Side chains at the interface of a glutathione S-transferase minibinder

The starting design was a 79-residue minibinder that laid two helices across a patch of strands, loops and a little helix on its target, a glutathione S-transferase from Actinomycetes.

Target sequence: MEHDILVHLCGTRDWAAAQAAGALRPESLDSAGFVHLSTPQQVHLPANRLYRGRTDLVLLQVDPAKVASPVRWEPGVPGDPEAMLFPHLYGPLPVDAVIGVTAYRPGPDGAFGPAD

Starting design: HLSSEEREEIRERAVRILKELIKPLYKEHNAVRAEFDALEAAGRMSEEERRIAEEYEKEFWARIYILDLLEDYFINYFQ

Predicted starting complex, target first:
């Protein structure tokens, strides 16, 4: 849905550095050309693939109307639900586009659930 | 008969190799996409060029899908 909030998953230290710099520039921006975003309903998929068990994560709530760079909805990885697309932001994530920050912790088994 | 140490070494090397293969594919794709975007913005993209761009996108994401599948295997399933 076009007005739904997107989220960005990162560590608390990365978020602190982004606040000082005014923007978040994850390694994916250099390696792939974009910042990974997700809907709240799908963010547990990359969280479980890449960050299983970590307790130092936050979800940055992103207002897509406040980002100037293009957002493209593109395929995820094998094992994601069929035809699922993820929003990729082709530029840095400005701090001003982040309208909320919430802790994102796994359950007792180390697995993350949806954030919705 | 691989030891735990040998398996971990193979896993680390495989993941490093896959990342080295994936990064230039993204770099090439981003450059090609920029060319198609420039044509589109200038109103110079024919229907045939649009079809070529769409087919290129499908092929690119299929390659990424396969490489991501292999990377995920080595990270999460190679034991």
């Amino acid at each position: 849905m076009e007005h739904d909030i997107l989220v960005h998953l990162c560590g608390t230290r990365d978020w602190a550095a982004a606040q000082a710099a005014g923007a978040l520039r994850p390694e994916s921006l250099d390696s792939a050309g974009f910042v990974h975003l997700s809907t709240p309903q799908q963010v547990h998929l990359p969280a479980n693939r890449l960050y299983r068990g970590r307790t130092d994560l936050v979800l940055l709530q992103v207002d897509p109307a406040k980002v100037a760079s293009p957002v493209r909805w593109e395929p995820g990885v094998p094992g994601d639900p069929e035809a699922m697309l993820f929003p990729h932001l082709y530029g840095p994530l400005p701090v001003d586009a982040v309208i909320g920050v919430t802790a994102y912790r796994p359950g007792p088994d180390g697995a993350f659930g949806p954030a919705d | 008969h691989l030891s735990s140490e040998e398996r971990e070494e193979i896993r680390e090397r495989a993941v490093r190799i896959l990342k080295e293969l994936i990064k230039p594919l993204y770099k090439e794709h981003n450059a090609v996409r920029a060319e198609f975007d420039a044509l589109e913005a200038a109103g110079r993209m024919s229907e045939e060029e649009r079809r070529i761009a769409e087919e290129y996108e499908k092929e690119f994401w299929a390659r990424i899908y396969i490489l991501d599948l292999l990377e995920d295997y080595f990270i999460n399933y190679f034991q």

All structures and binding effects here are model predictions, and experiments might show something different.

On the binder's first helix, Lys23 formed a salt bridge with target Asp30 and touched target Ser31. Tyr26 rested against target Ala32 and Phe34, and Asn30 hydrogen-bonded to the backbone of that alanine. Binder Arg33 paired with target Glu74 while pressing against the like-charged target Arg72, which in turn paired with binder Asp37. On the second helix, Trp61 covered target Glu74 and Pro75, while Tyr65, Asp68 and Leu69 gathered around target Pro78, with Asp68 also reaching target Val77. Each variant was made from the best binder so far, the reference, and compared with it.

W61Y, on the second helix, was predicted to be unfavorable for binding. The tryptophan had lain across target Glu74 and Pro75, and the tyrosine variant could not be placed with confidence. A single ring may cover that surface less well. The starting design remained the reference.

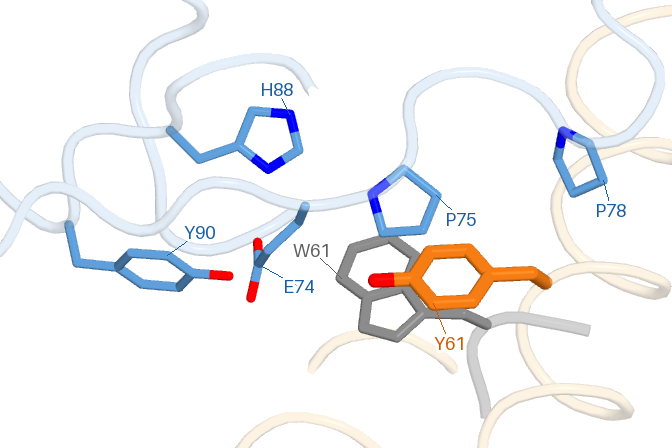
W61Y, with the old side chain in gray, the new one in orange, and target Glu74, Pro75, Pro78, His88 and Tyr90 in blue. The close-ups each come from a single predicted structure, whose polar contacts are dashed; a bond that most other predictions lack is treated as absent in the text.

On the first helix, R33Q raised predicted binding. Glutamine still leaned on target Arg72 and replaced the salt bridge to target Glu74 with a hydrogen bond. Elsewhere, binder Asn30 gained contact with target Tyr90, and binder Asp68 lost target Val77. The likely benefit was keeping both neighbors engaged without putting two positive charges together. This variant became the reference.

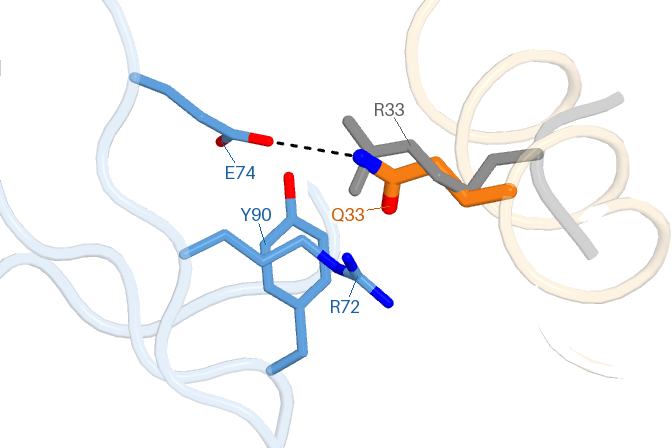
R33Q beside target Arg72, Glu74 and Tyr90.

With Y26F+D37A+D68E in place, the binder was predicted to fall far short of the reference. The mutations removed a hydroxyl near target Ala32 and Phe34, deleted the acid paired with target Arg72, and lengthened the side chain beside target Pro78. No reliable arrangement emerged, and the three effects could not be separated.

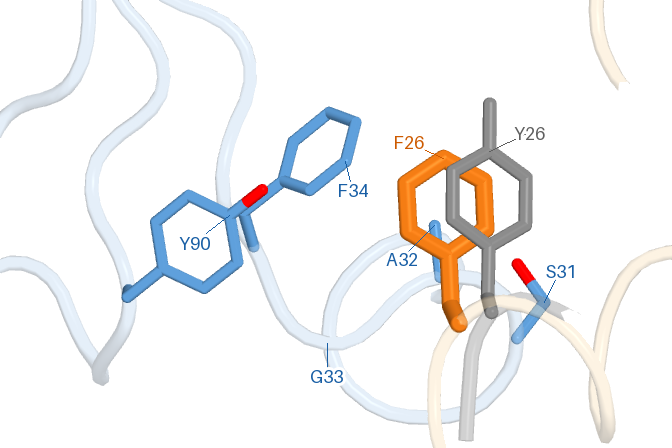
Y26F, laid onto the earlier design's pose, near target Ser31, Ala32 and Phe34.

D37A+L69Y was computed to be strongly unfavorable. Alanine could not keep the salt bridge to target Arg72, and tyrosine put a larger side chain where leucine had met target Pro78. The modelled complex was too uncertain to show which change mattered.

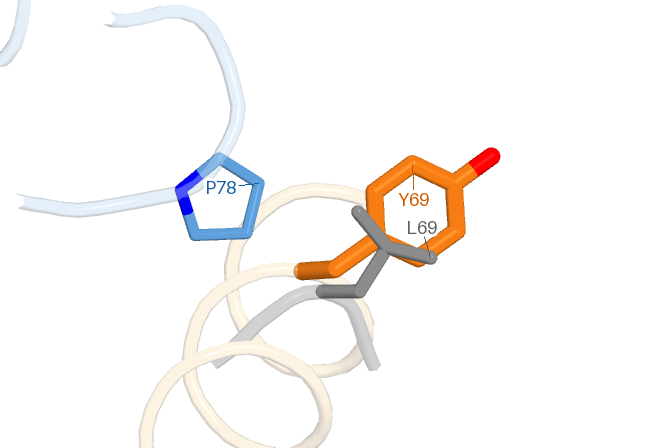
L69Y, laid onto the earlier design's pose, beside target Pro78.

Y26W+D68F sharply lowered predicted binding. Both mutations added bulk, one facing target Ala32 and Phe34 and the other facing target Pro78. Crowding is a possible cause, although there was no dependable structure in which to check it.

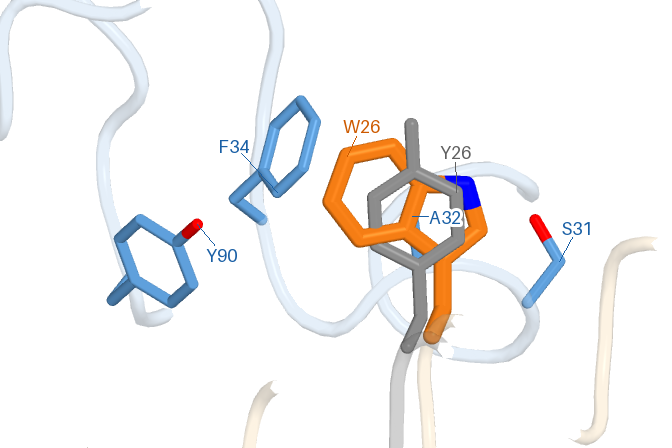
Y26W with target Ser31, Ala32, Phe34 and Tyr90.

With H29R+Q33R on the first helix, the binder outperformed the reference in the predictions. Binder His29 had only grazed target Glu74 and Tyr90, whereas arginine made a salt bridge to the first and a hydrogen bond to the second. The restored Arg33 lay against target Arg72 without regaining Glu74. Both binder arginines now sat near the positive charge of Arg72, binder Asp37 lost its bridge to it, and binder Asn30 lost target Tyr90. The new bonds from Arg29 plausibly outweighed these costs, since H29R was now the only difference from the start. This variant became the reference.

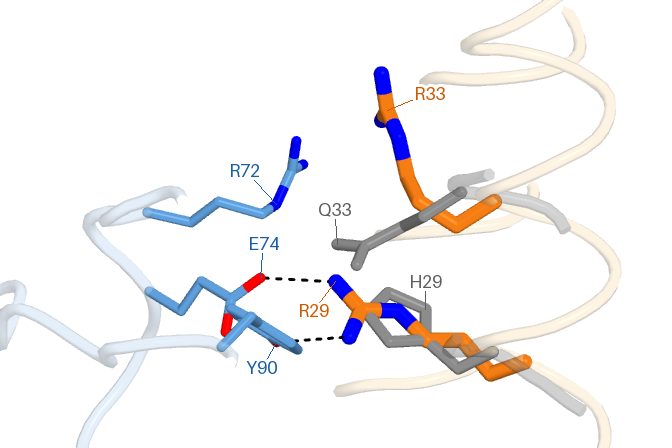
H29R+Q33R facing target Arg72, Glu74 and Tyr90.

R29L was predicted to be highly unfavorable. Leucine could offer neither a charge to target Glu74 nor a hydrogen bond to target Tyr90, and the binder found no convincing placement. This supported the idea that the site suits a long, positive side chain.

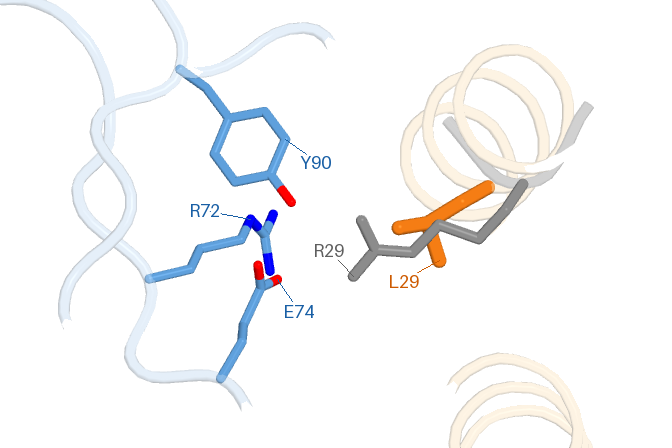
R29L near target Arg72, Glu74 and Tyr90.

K23L+N30V+L69M greatly reduced modelled binding. The first two mutations removed the groups that had bonded to target Asp30 and the backbone of target Ala32, while methionine replaced the leucine on target Pro78. Losing two polar anchors could explain the drop, but the geometry was uncertain and no mutation was isolated.

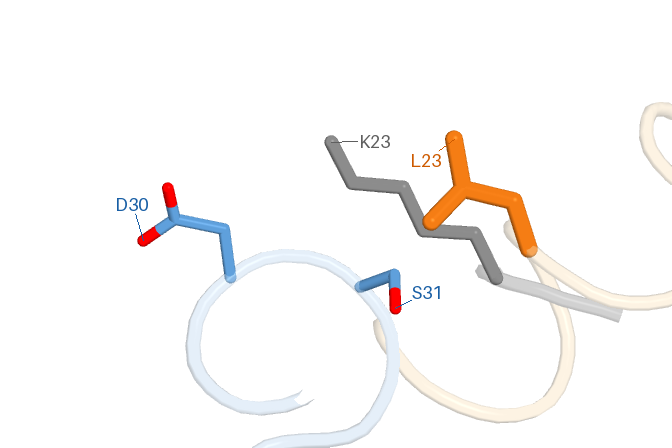
K23L beside target Asp30 and Ser31.

Carrying A38R+I52L+L69D, the binder was predicted to underperform the reference. Positions 38 and 52 had no lasting target contact before or after, and Asp69 still touched target Pro78. Binder Asp37 regained its bridge to target Arg72 and binder Tyr65 reached target Val77, but binder Arg33 and Asp68 lost their packing against the target. A charged acid may be a poor partner for a nonpolar proline ring, though the other mutations could have contributed.

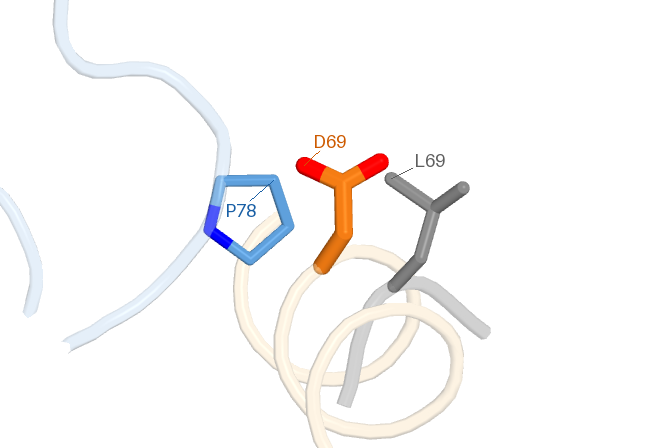
L69D next to target Pro78.

R33D came out strongly unfavorable in the calculations. Aspartate turned the like-charge contact with target Arg72 into a salt bridge, so charge pairing alone did not explain the result. Arginine and glutamine had both lain against Arg72, and perhaps the short aspartate could not supply that surface.

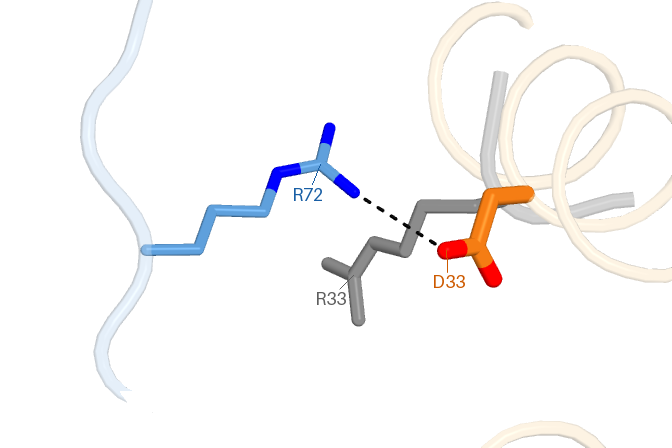
R33D opposite target Arg72.

Y26I cut predicted binding steeply. Tyrosine had spread its ring over target Ala32 and Phe34, and with isoleucine the binder's position became unclear. A shorter, branched side chain probably could not reproduce that fit, despite being hydrophobic.

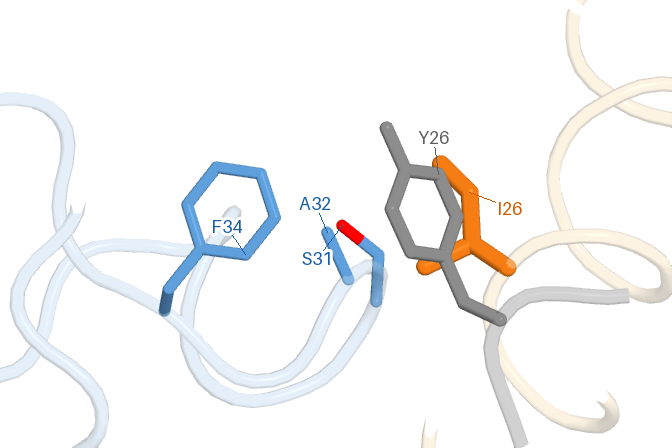
Y26I with target Ser31, Ala32 and Phe34.

With Y65M on the second helix, the binder trailed the reference in predicted binding. Methionine kept the contact with target Pro78, and binder Asp37 recovered its bridge to target Arg72, so the contacts gave no obvious cause. Aromatic rings often stack well on proline, which a flexible methionine may do less effectively.

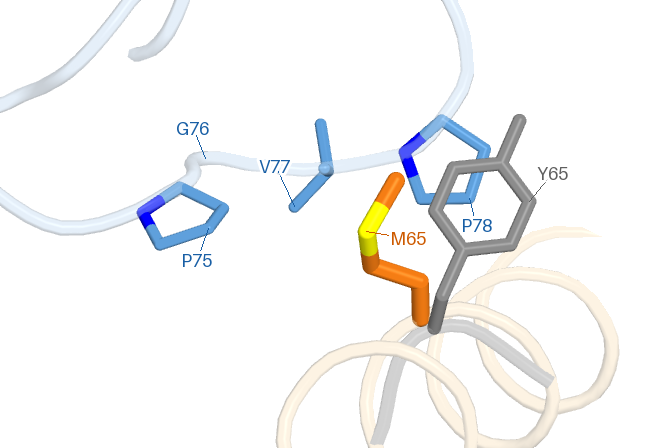
Y65M along target Pro75, Gly76, Val77 and Pro78.

I22K+P24V+L69Y was predicted to be favorable. Tyrosine took over from leucine against target Pro78, while positions 22 and 24 made no consistent target contact in either form. Binder Lys23 lost some packing against target Asp30 but kept the salt bridge. Another ring on Pro78 may have helped, as may removing a proline from the first helix, and neither could be credited alone. The result also cast suspicion on D37A in the earlier D37A+L69Y pair, although the background differed. All three mutations were carried into the new reference.

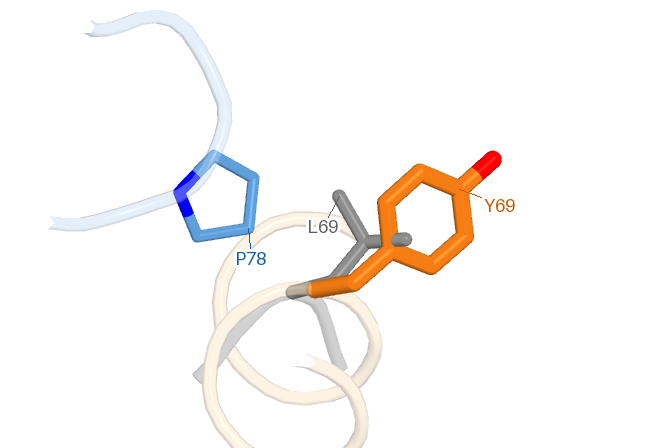
L69Y against target Pro78.

Y26Q+D37S+Y69N lowered computed binding by a wide margin. Smaller polar groups replaced the rings facing target Ala32, Phe34 and Pro78, and serine replaced an aspartate that by then only brushed target Arg72. The lost rings seemed the likelier cause, but there was no trustworthy complex to confirm it.

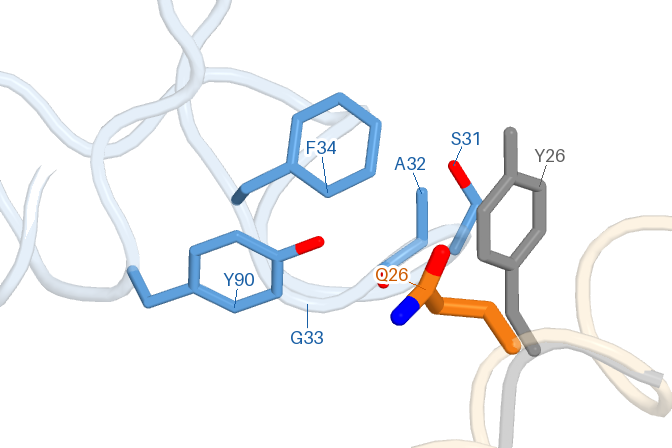
Y26Q, laid onto the earlier design's pose, near target Ser31, Ala32 and Phe34.

With D68K in place, the binder was predicted to do worse than the reference. Aspartate had rested on target Pro78, whereas lysine hydrogen-bonded to the backbone of target Gly76 and touched target Val77. These new contacts apparently did not make up for leaving the proline or reversing the charge.

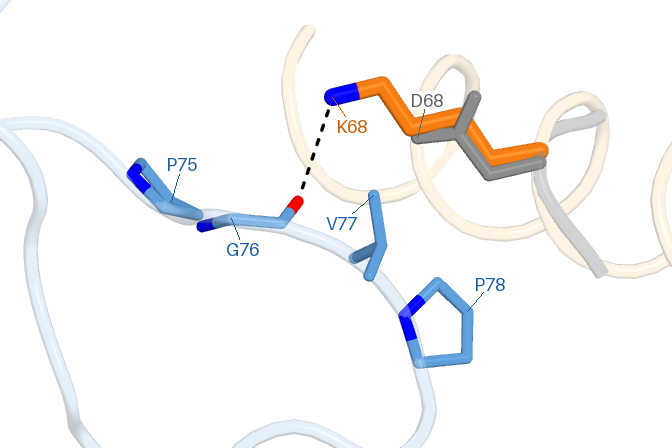
D68K beside target Pro75, Gly76, Val77 and Pro78.

N30R was modelled as very unfavorable. Arginine preserved the hydrogen bond to the backbone of target Ala32, but binder Lys23 lost its salt bridge to target Asp30. The longer side chain may have disturbed how the first helix sat, and the reference stayed unchanged.

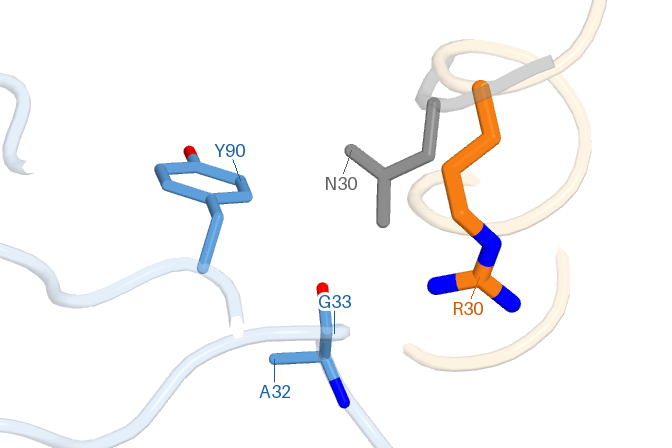
N30R near target Ala32, Gly33 and Tyr90.

The best design overall carried I22K+P24V+H29R+L69Y relative to the start. It ranked far above the starting design in predicted binding, and its interface was modelled with confidence.

Final design: HLSSEEREEIRERAVRILKELKKVLYKERNAVRAEFDALEAAGRMSEEERRIAEEYEKEFWARIYILDYLEDYFINYFQ

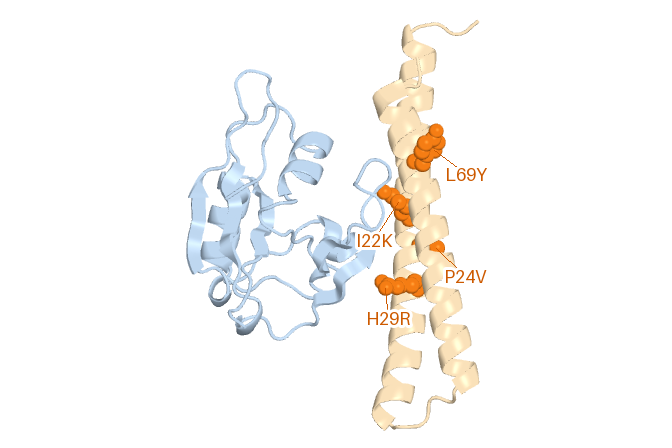
The final complex, with the target in pale blue, the binder in pale orange, and side chains that differ from the start as orange spheres.

Against this target, the predictions favored a first helix with Lys23 paired to target Asp30, a tyrosine at 26 over target Ala32 and Phe34, a compact Asn30 bonded to the target backbone, and Arg29 reaching target Glu74 and Tyr90. At binder position 33 they preferred a side chain long enough to lie along target Arg72, with glutamine beating arginine when position 29 was histidine. On the second helix they favored broad rings against the target's prolines: Trp61 on Pro75, and Tyr65 and, less certainly, Tyr69 on Pro78, with binder Asp68 alongside.

The changes to avoid were isoleucine at 26, leucine at 29, arginine at 30 and aspartate at 33, and to a lesser degree a smaller ring at 61, methionine at 65 and lysine at 68. An added salt bridge or hydrogen bond did not by itself ensure better predicted binding, which seemed to depend just as much on side-chain length and shape.